The target is a bacterial Rrf2 family transcriptional regulator: MHLGISRKTELALKAISVLSSTAAGQSVPGRELAEQIGTTTRFLPQVMKPLVNHKYATSSPGPSGGYRLAIDLIDTTLLQVIEAIEGPFDLGKCISTGGPCPDQASCALHIPWTRAKTAVLTELGSVMLDVMYQSSESEG

The starting design is a 65-residue minibinder: SAQRDVYFYHAALAVIRTSDKNGESMSEARFLAKMAITEKGGTDDEFERQFKLARAQFEREKAAQ

Predicted complex (target, then binder):
């Protein structure tokens, strides 16, 4: 419903960062990836499945299997990753009800709410992952 | 998390900019940004910190015009 960023999305962004730091063509084993992003080997597939389904990562099965990045950080936006995990944003949801707005013409919040959501989506669609990770690195 | 900080910052800045263009107050922008970014509208210290940074950036942009 909202444009919020879930724990699953946070973990997905961390996973992409870890995979991007790995030498080209090399996979990261699932156990190692789970450890580096701060999750369990049981939960990791729930994070990675949407990324693999959207072709942002690939997985190799078997005991020596793992995950590999399948995108360029300069060509992939923050919005693309969020939507892969959270699903497409619903701009029509009412701020007060969480569902379709019952009367758009009489809802004083409908226009400013829709405008705010659109502005957020536009901004997230302009933030490339390489730039986002540079901001995170400057904190450390 | 650092990823959530970047998300909150960019989202807040986008709302502040569009609210200013449309004559909305900073209080209205804050409310709209909080609702757009956080679930259920609760107070979030991470959001508040990033909103202050986004507001400061916007004020610097406006002063440079």
């Amino acid at each position: 419903m909202h444009l919020g960023i879930s724990r699953k999305t946070e973990l997905a962004l961390k996973a992409i960062s870890v995979l991007s730091s790995t030498a080209a063509g090399q996979s990261v084993p699932g156990r190692e990836l789970a450890e580096q992003i701060g999750t369990t080997t049981r939960f990791l597939p729930q994070v990675m499945k949407p990324l693999v389904n959207h072709k942002y990562a690939t997985s190799s099965p078997g005991p020596s299997g793992g995950y590999r990045l399948a995108i360029d950080l300069i060509d992939t936006t923050l919005l693309q990753v969020i939507e892969a995990i959270e699903g497409p944003f619903d701009l029509g949801k009412c701020i007060s009800t969480g569902g379709p707005c019952p009367d758009q013409a009489s809802c004083a919040l409908h226009i400013p709410w829709t405008r705010a959501k659109t502005a957020v989506l536009t901004e997230l669609g302009s933030v490339m992952l390489d730039v986002m990770y540079q901001s995170s690195e400057s904190e450390g | 998390s650092a990823q959530r900080d970047v998300y909150f910052y960019h989202a807040a800045l986008a709302v502040i900019r569009t609210s200013d263009k449309n004559g909305e107050s900073m209080s209205e922008a804050r409310f709209l940004a909080k609702m757009a970014i956080t679930e259920k509208g609760g107070t979030d210290d991470e959001f508040e910190r990033q909103f202050k940074l986004a507001r400061a950036q916007f004020e610097r942009e406006k002063a440079a015009q």

The site centres on a helical stretch of the target from Pro112 to Leu124, where Trp113, Ala116, Ala119 and Val120 form a nonpolar surface bordered by Arg115 and Glu123. It also takes in the target's N-terminal loop (Leu3 to Ile5), Glu10, Leu13, Leu78, Ile95 and Met132. The binder meets this surface with its first two helices.

All structures and outcomes here come from computation, and none has been measured. Each mutant is made from and compared with the current lead, initially the starting design.

## Mutant 1: H10Y, F31M

Binder His10, in helix 1, hydrogen bonds to target Glu123 and rests against Val127. Binder Phe31, in helix 2, touches target Ile95.

With both replaced, predicted affinity decreases. Tyr10 keeps the same neighbours but loses the hydrogen bond, and Met31 makes no stable contact. Either loss could be responsible, and a new salt bridge from binder Lys40 to target Glu86 apparently fails to compensate.

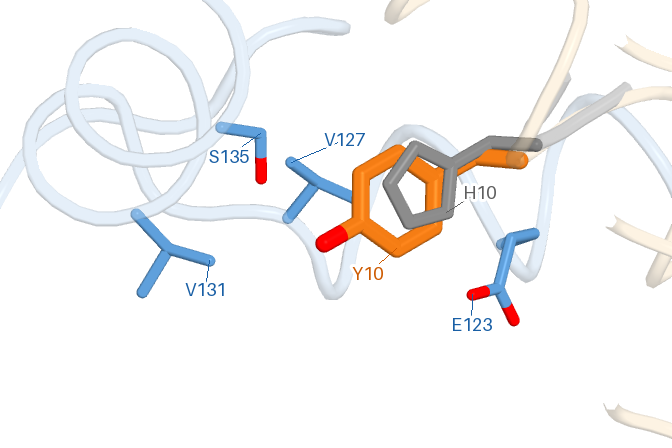
H10Y beside target Glu123 and Val127, with the old side chain gray, the new one orange and target residues blue. In every panel, a dashed line is a polar contact in that particular model; the text follows the consensus of the predictions, so the two can differ.

## Mutant 2: N22S, E24N

Both binder residues engage target Arg115: Asn22 lies against it, and Glu24, in the loop after helix 1, forms a salt bridge with it.

This mutant is a far poorer predicted binder and cannot be placed reliably on the target. Removing the negative charge beside Arg115 is a plausible cause, though the shorter Ser22 may contribute.

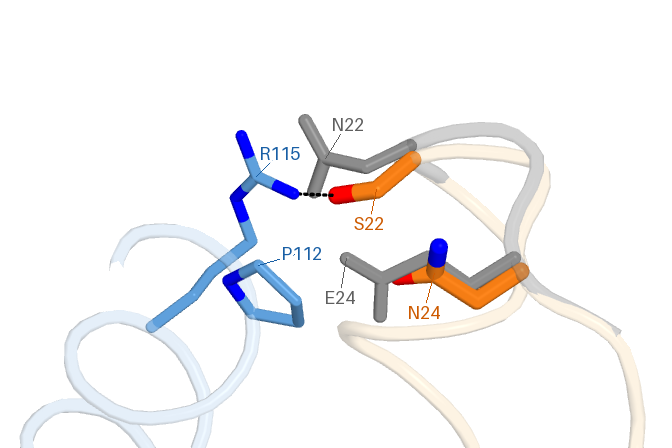
N22S and E24N near target Pro112 and Arg115.

## Mutant 3: F31Q

The binder's Phe31 ring, which touches target Ile95, becomes a polar amide.

This single substitution is predicted to be very damaging, and no dependable binding mode emerges. Glutamine is probably a poor partner for that nonpolar patch.

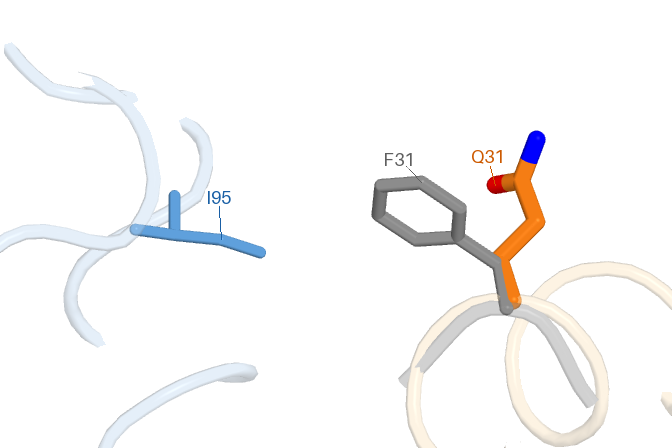
F31Q overlaid on the lead's pose, beside target Ile95.

## Mutant 4: A14V, T18W, F31W, L32W

Four binder residues grow. Ala14 and Thr18 both touch target Ala119, with Ala14 also meeting Glu123. Phe31 contacts target Ile95, and Leu32 sits against target Pro112, Trp113 and Ala116.

The mutant is predicted to bind much worse, and its placement is uncertain. Three tryptophans and a branched valine may overcrowd the interface, but no one substitution can be blamed.

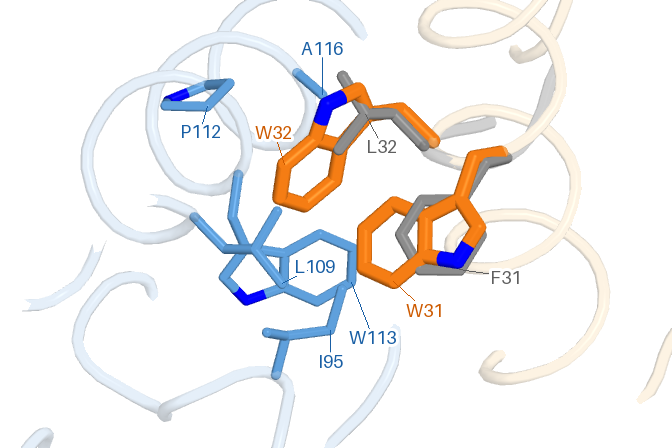
L32W and F31W overlaid on the lead's pose, near target Ile95, Leu109, Pro112 and Trp113.

## Mutant 5: A14L

Here binder Ala14 changes alone. Its methyl group lies against target Ala119 and Glu123.

Predicted affinity decreases sharply, leaving no trustworthy complex. The two helices probably approach too closely here to admit a leucine.

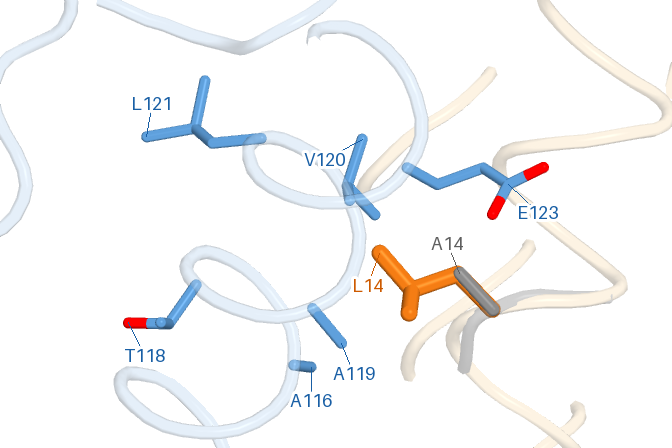
A14L overlaid on the lead's pose, facing target Ala119, Val120 and Glu123.

## Mutant 6: A2S, A11I, E24F, F31V

In the lead, binder Ala2, Ala11 and Phe31 touch target Ser136, Val120 and Ile95 respectively, while binder Glu24 pairs with target Arg115.

The combination is far inferior by the score, with no reliable contacts to inspect. It removes the Glu24 charge and the Phe31 ring while adding bulk at position 11, and any of these could hurt.

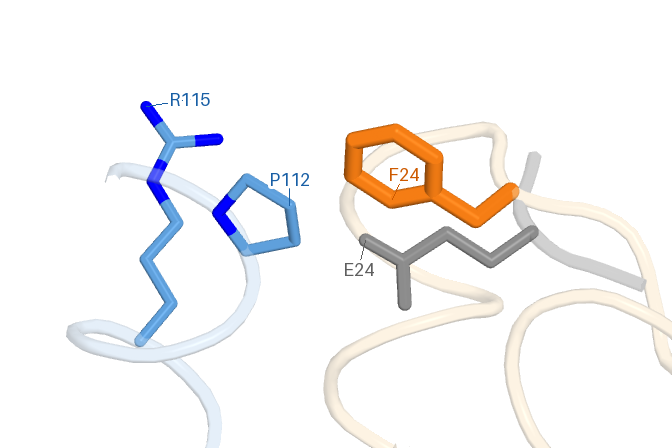
E24F beside target Pro112 and Arg115.

## Mutant 7: Y7M, R17K

Binder Tyr7 hydrogen bonds to the backbone of target Leu3 and Gly4, and nestles among Gly4, Ile5, Ile82 and Leu124. Binder Arg17 only grazes target Glu123.

The pair is predicted to be severely damaging, and the binder's position becomes uncertain. Flexible methionine may fit this pocket poorly, although an effect of R17K cannot be excluded.

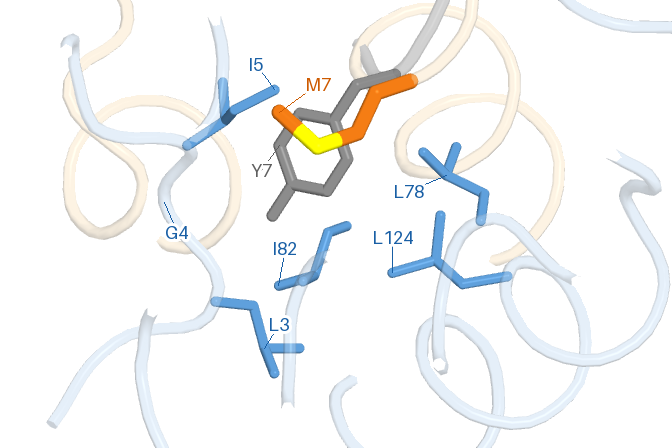
Y7M overlaid on the lead's pose, among target Leu3, Gly4, Ile5, Ile82 and Leu124.

## Mutant 8: A14R

Binder Ala14, next to target Ala119 and Glu123, becomes a long, positively charged residue.

The result is a much poorer predicted binder with no convincing bound arrangement. Arginine could in principle pair with Glu123, but its similar outcome to leucine suggests that size is the limit here.

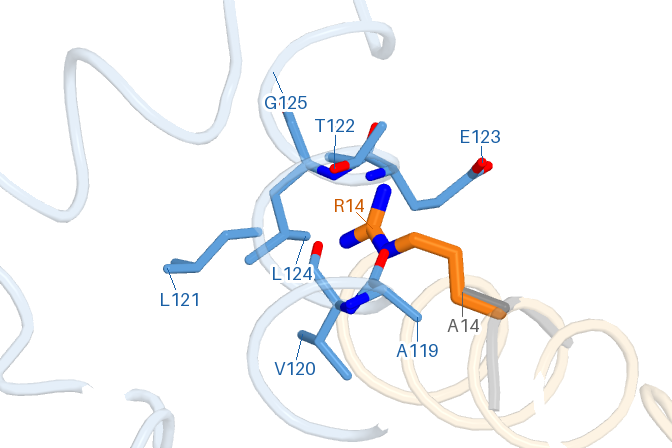
A14R overlaid on the lead's pose, facing target Ala119, Val120 and Glu123.

## Mutant 9: N22Y, A36I, I37N, T38Q

Binder Asn22 touches target Arg115, and binder Ala36 touches target Trp113. Further along helix 2, Ile37 just brushes target Gly4 and Thr38 has no regular partner.

The set is predicted to be tolerated, with essentially no change, and is not carried forward. Tyr22 stays against Arg115, while Ile36 adds target Leu3, Ala116, Lys117 and Val120 to its contacts. Position 36 seems to have room, but the contacts do not explain why filling it brings no net gain.

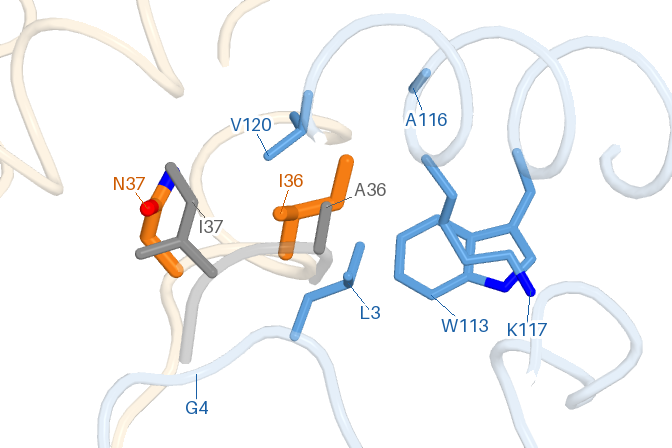
A36I and I37N near target Leu3, Gly4, Trp113 and Val120.

## Mutant 10: D5S, E39K

Two acidic binder residues change: Asp5, which has no lasting target contact, and Glu39, which lies against target His2.

Predicted affinity decreases steeply, and the complex cannot be modelled with confidence. The shift toward positive charge may disturb either the interface or the binder's own helices.

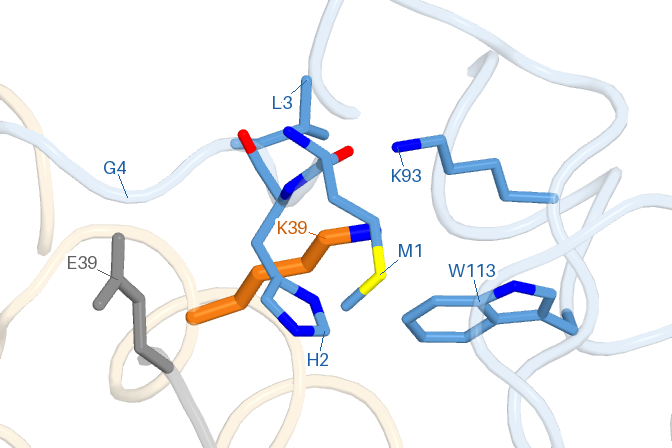
E39K overlaid on the lead's pose, near target His2, Lys93 and Trp113.

## Mutant 11: R4N, H10V, T18Q, N22Y

Binder Arg4 touches target Ile5 and forms a salt bridge with target Glu10, while binder His10 hydrogen bonds to target Glu123. Binder Thr18 and Asn22 rest on target Ala119 and Arg115 respectively.

This mutant is predicted to bind worse. Most packing survives, and Gln18 even reaches Arg115, but Asn4 loses the salt bridge and Val10 the hydrogen bond. Leaving two target glutamates without these partners is the likely cost.

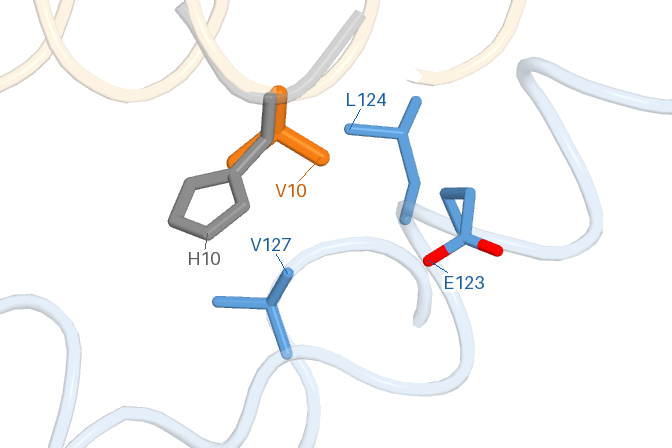
H10V beside target Glu123, Leu124 and Val127.

## Mutant 12: D5A, I37A

Two peripheral binder residues become alanine. Asp5 has no consistent target partner, and Ile37 makes only glancing contact with target Gly4.

By the score, the mutant is far inferior, and it has no reliable placement. The contacts do not explain this. Asp5 is also replaced in mutant 10, so it may have an indirect role, but neither mutant isolates it.

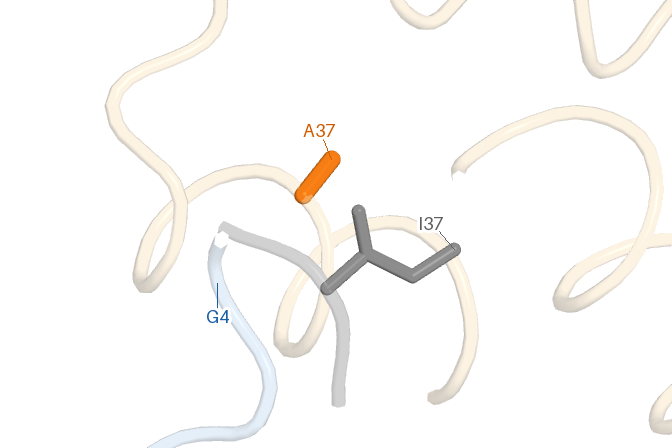
I37A overlaid on the lead's pose, beside target Gly4.

## Mutant 13: Y7I

Binder Tyr7 becomes a branched aliphatic residue, giving up the hydroxyl near the backbone of target Leu3 and Gly4 and the ring that contacts Ile5, Ile82 and Leu124.

Predicted affinity increases, and this mutant becomes the current lead. Ile7 touches target Ile5, Leu78 and Ile82. The tyrosine's hydrogen bonds disappear, as does one from binder Ser1 to target Glu10. Compact, rigid isoleucine probably fits this nonpolar pocket better than tyrosine, and perhaps better than the methionine of mutant 7.

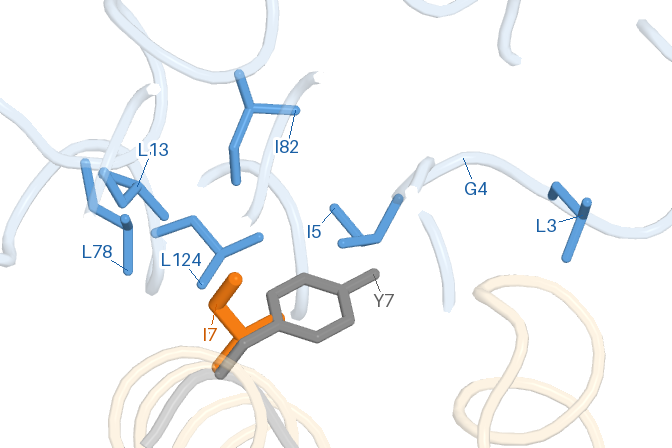
Y7I among target Ile5, Leu78, Ile82 and Leu124.

## Mutant 14: F31Y, A36Q

In the lead carrying Y7I, binder Phe31 touches target Leu109, and binder Ala36 touches target Trp113.

The double mutant is predicted to bind far worse, with no well-defined complex. Both substitutions bring polar groups to nonpolar surfaces, where shedding water probably costs more than it returns.

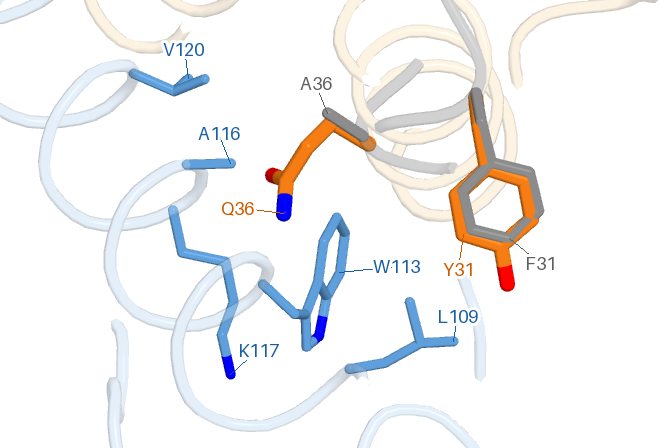
A36Q and F31Y overlaid on the lead's pose, near target Leu109, Trp113 and Val120.

## Mutant 15: A2P, V6F

Binder Ala2, at the start of helix 1, has no persistent target contact in the current lead. Binder Val6 touches target Met132.

This mutant is a better predicted binder, so both substitutions join Y7I in the lead. Phe6 spreads across target Leu78, Val127, Met132 and Ser135, and Pro2 meets target Ser136. Binder Ser1 regains its hydrogen bond, while binder His10 and Arg17 lose their polar links to target Glu123. The ring's broader packing is a plausible reason for the gain, though proline, which suits the first turn of a helix, may also help.

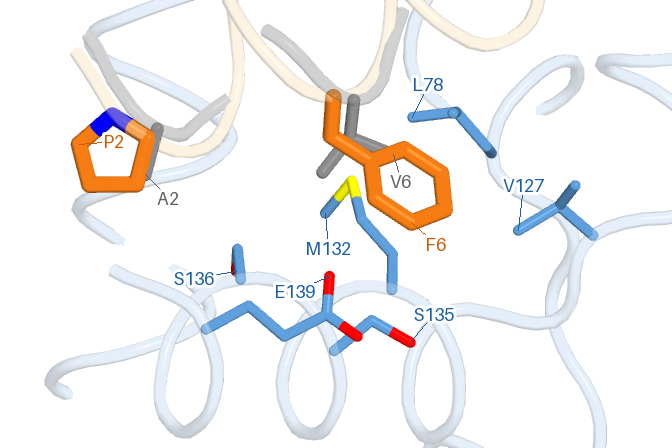
V6F and A2P near target Leu78, Val127, Met132, Ser135 and Ser136.

## Mutant 16: Q3I, H10R, A36M, K40M

Binder Gln3 now touches target Leu13 and Met132. Binder His10 and Ala36 lie against target Glu123 and Trp113 respectively, and binder Lys40 has no stable partner.

Together the four are predicted to be advantageous, and all enter the lead. The binder shifts on the target, with Ile3 meeting target Leu13 and Lys14 and Arg10 forming a salt bridge with Glu123. Met36 covers target Trp113, Ala116, Lys117 and Val120. Met40 contacts target Ile5 and Val120, and its backbone hydrogen bonds to that of Ile5. Binder Phe31 trades target Ile95 for Leu109. Added nonpolar burial and the new charge pair probably both help, but their shares cannot be separated.

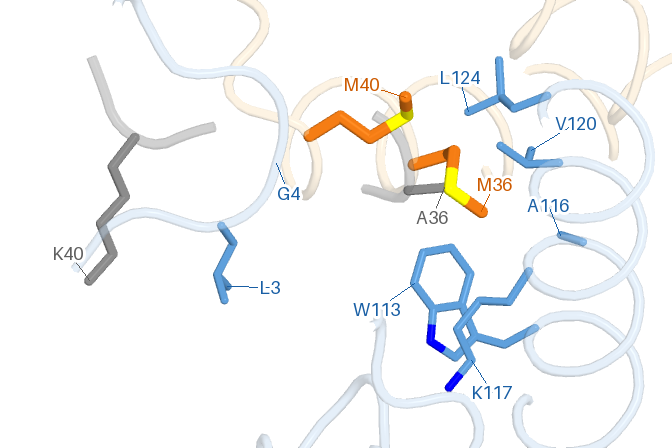
A36M and K40M near target Trp113, Ala116, Lys117 and Val120.

## What this target wants from a binder

The best design overall is mutant 16, a far better predicted binder than the start, with a confidently modelled interface. It carries A2P, Q3I, V6F, Y7I, H10R, A36M and K40M: SPIRDFIFYRAALAVIRTSDKNGESMSEARFLAKMMITEMGGTDDEFERQFKLARAQFEREKAAQ

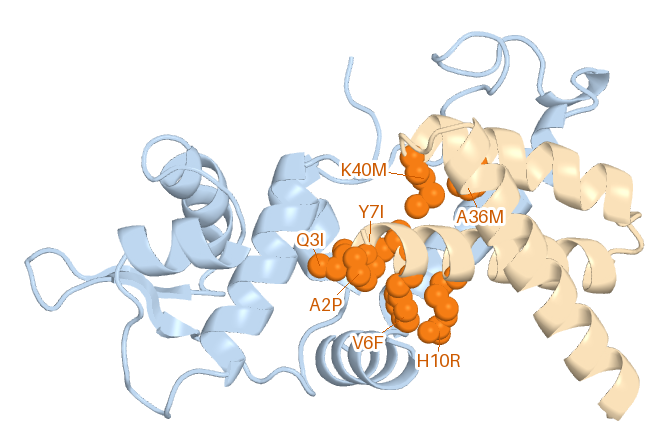
The final complex, with the target pale blue, the binder pale orange and side chains that differ from the start as orange spheres.

The predictions favor nonpolar side chains sized to the available space. In binder helix 1, that means isoleucine at 7 against target Ile5 and Leu78, phenylalanine at 6 over target Val127 and Met132, and a small alanine at 14. In helix 2, they favor Phe31 near target Leu109 or Ile95, with Leu32, Met35 and Met36 around target Trp113 and Met40 reaching target Ile5 and Val120. Of the substitutions kept, only Y7I is tested alone.

At the edges, the preferred design pairs charges: binder Arg10 with target Glu123, and binder Glu24 with target Arg115. It also keeps binder Arg4 beside target Glu10, hydrogen bonded to the backbone of target Ile5.

The clearest things to avoid are bulk at binder position 14 and a polar replacement such as glutamine for Phe31. Evidence from combined substitutions also argues against removing the binder's acidic Asp5, Glu24 or Glu39, or crowding the interface with tryptophans.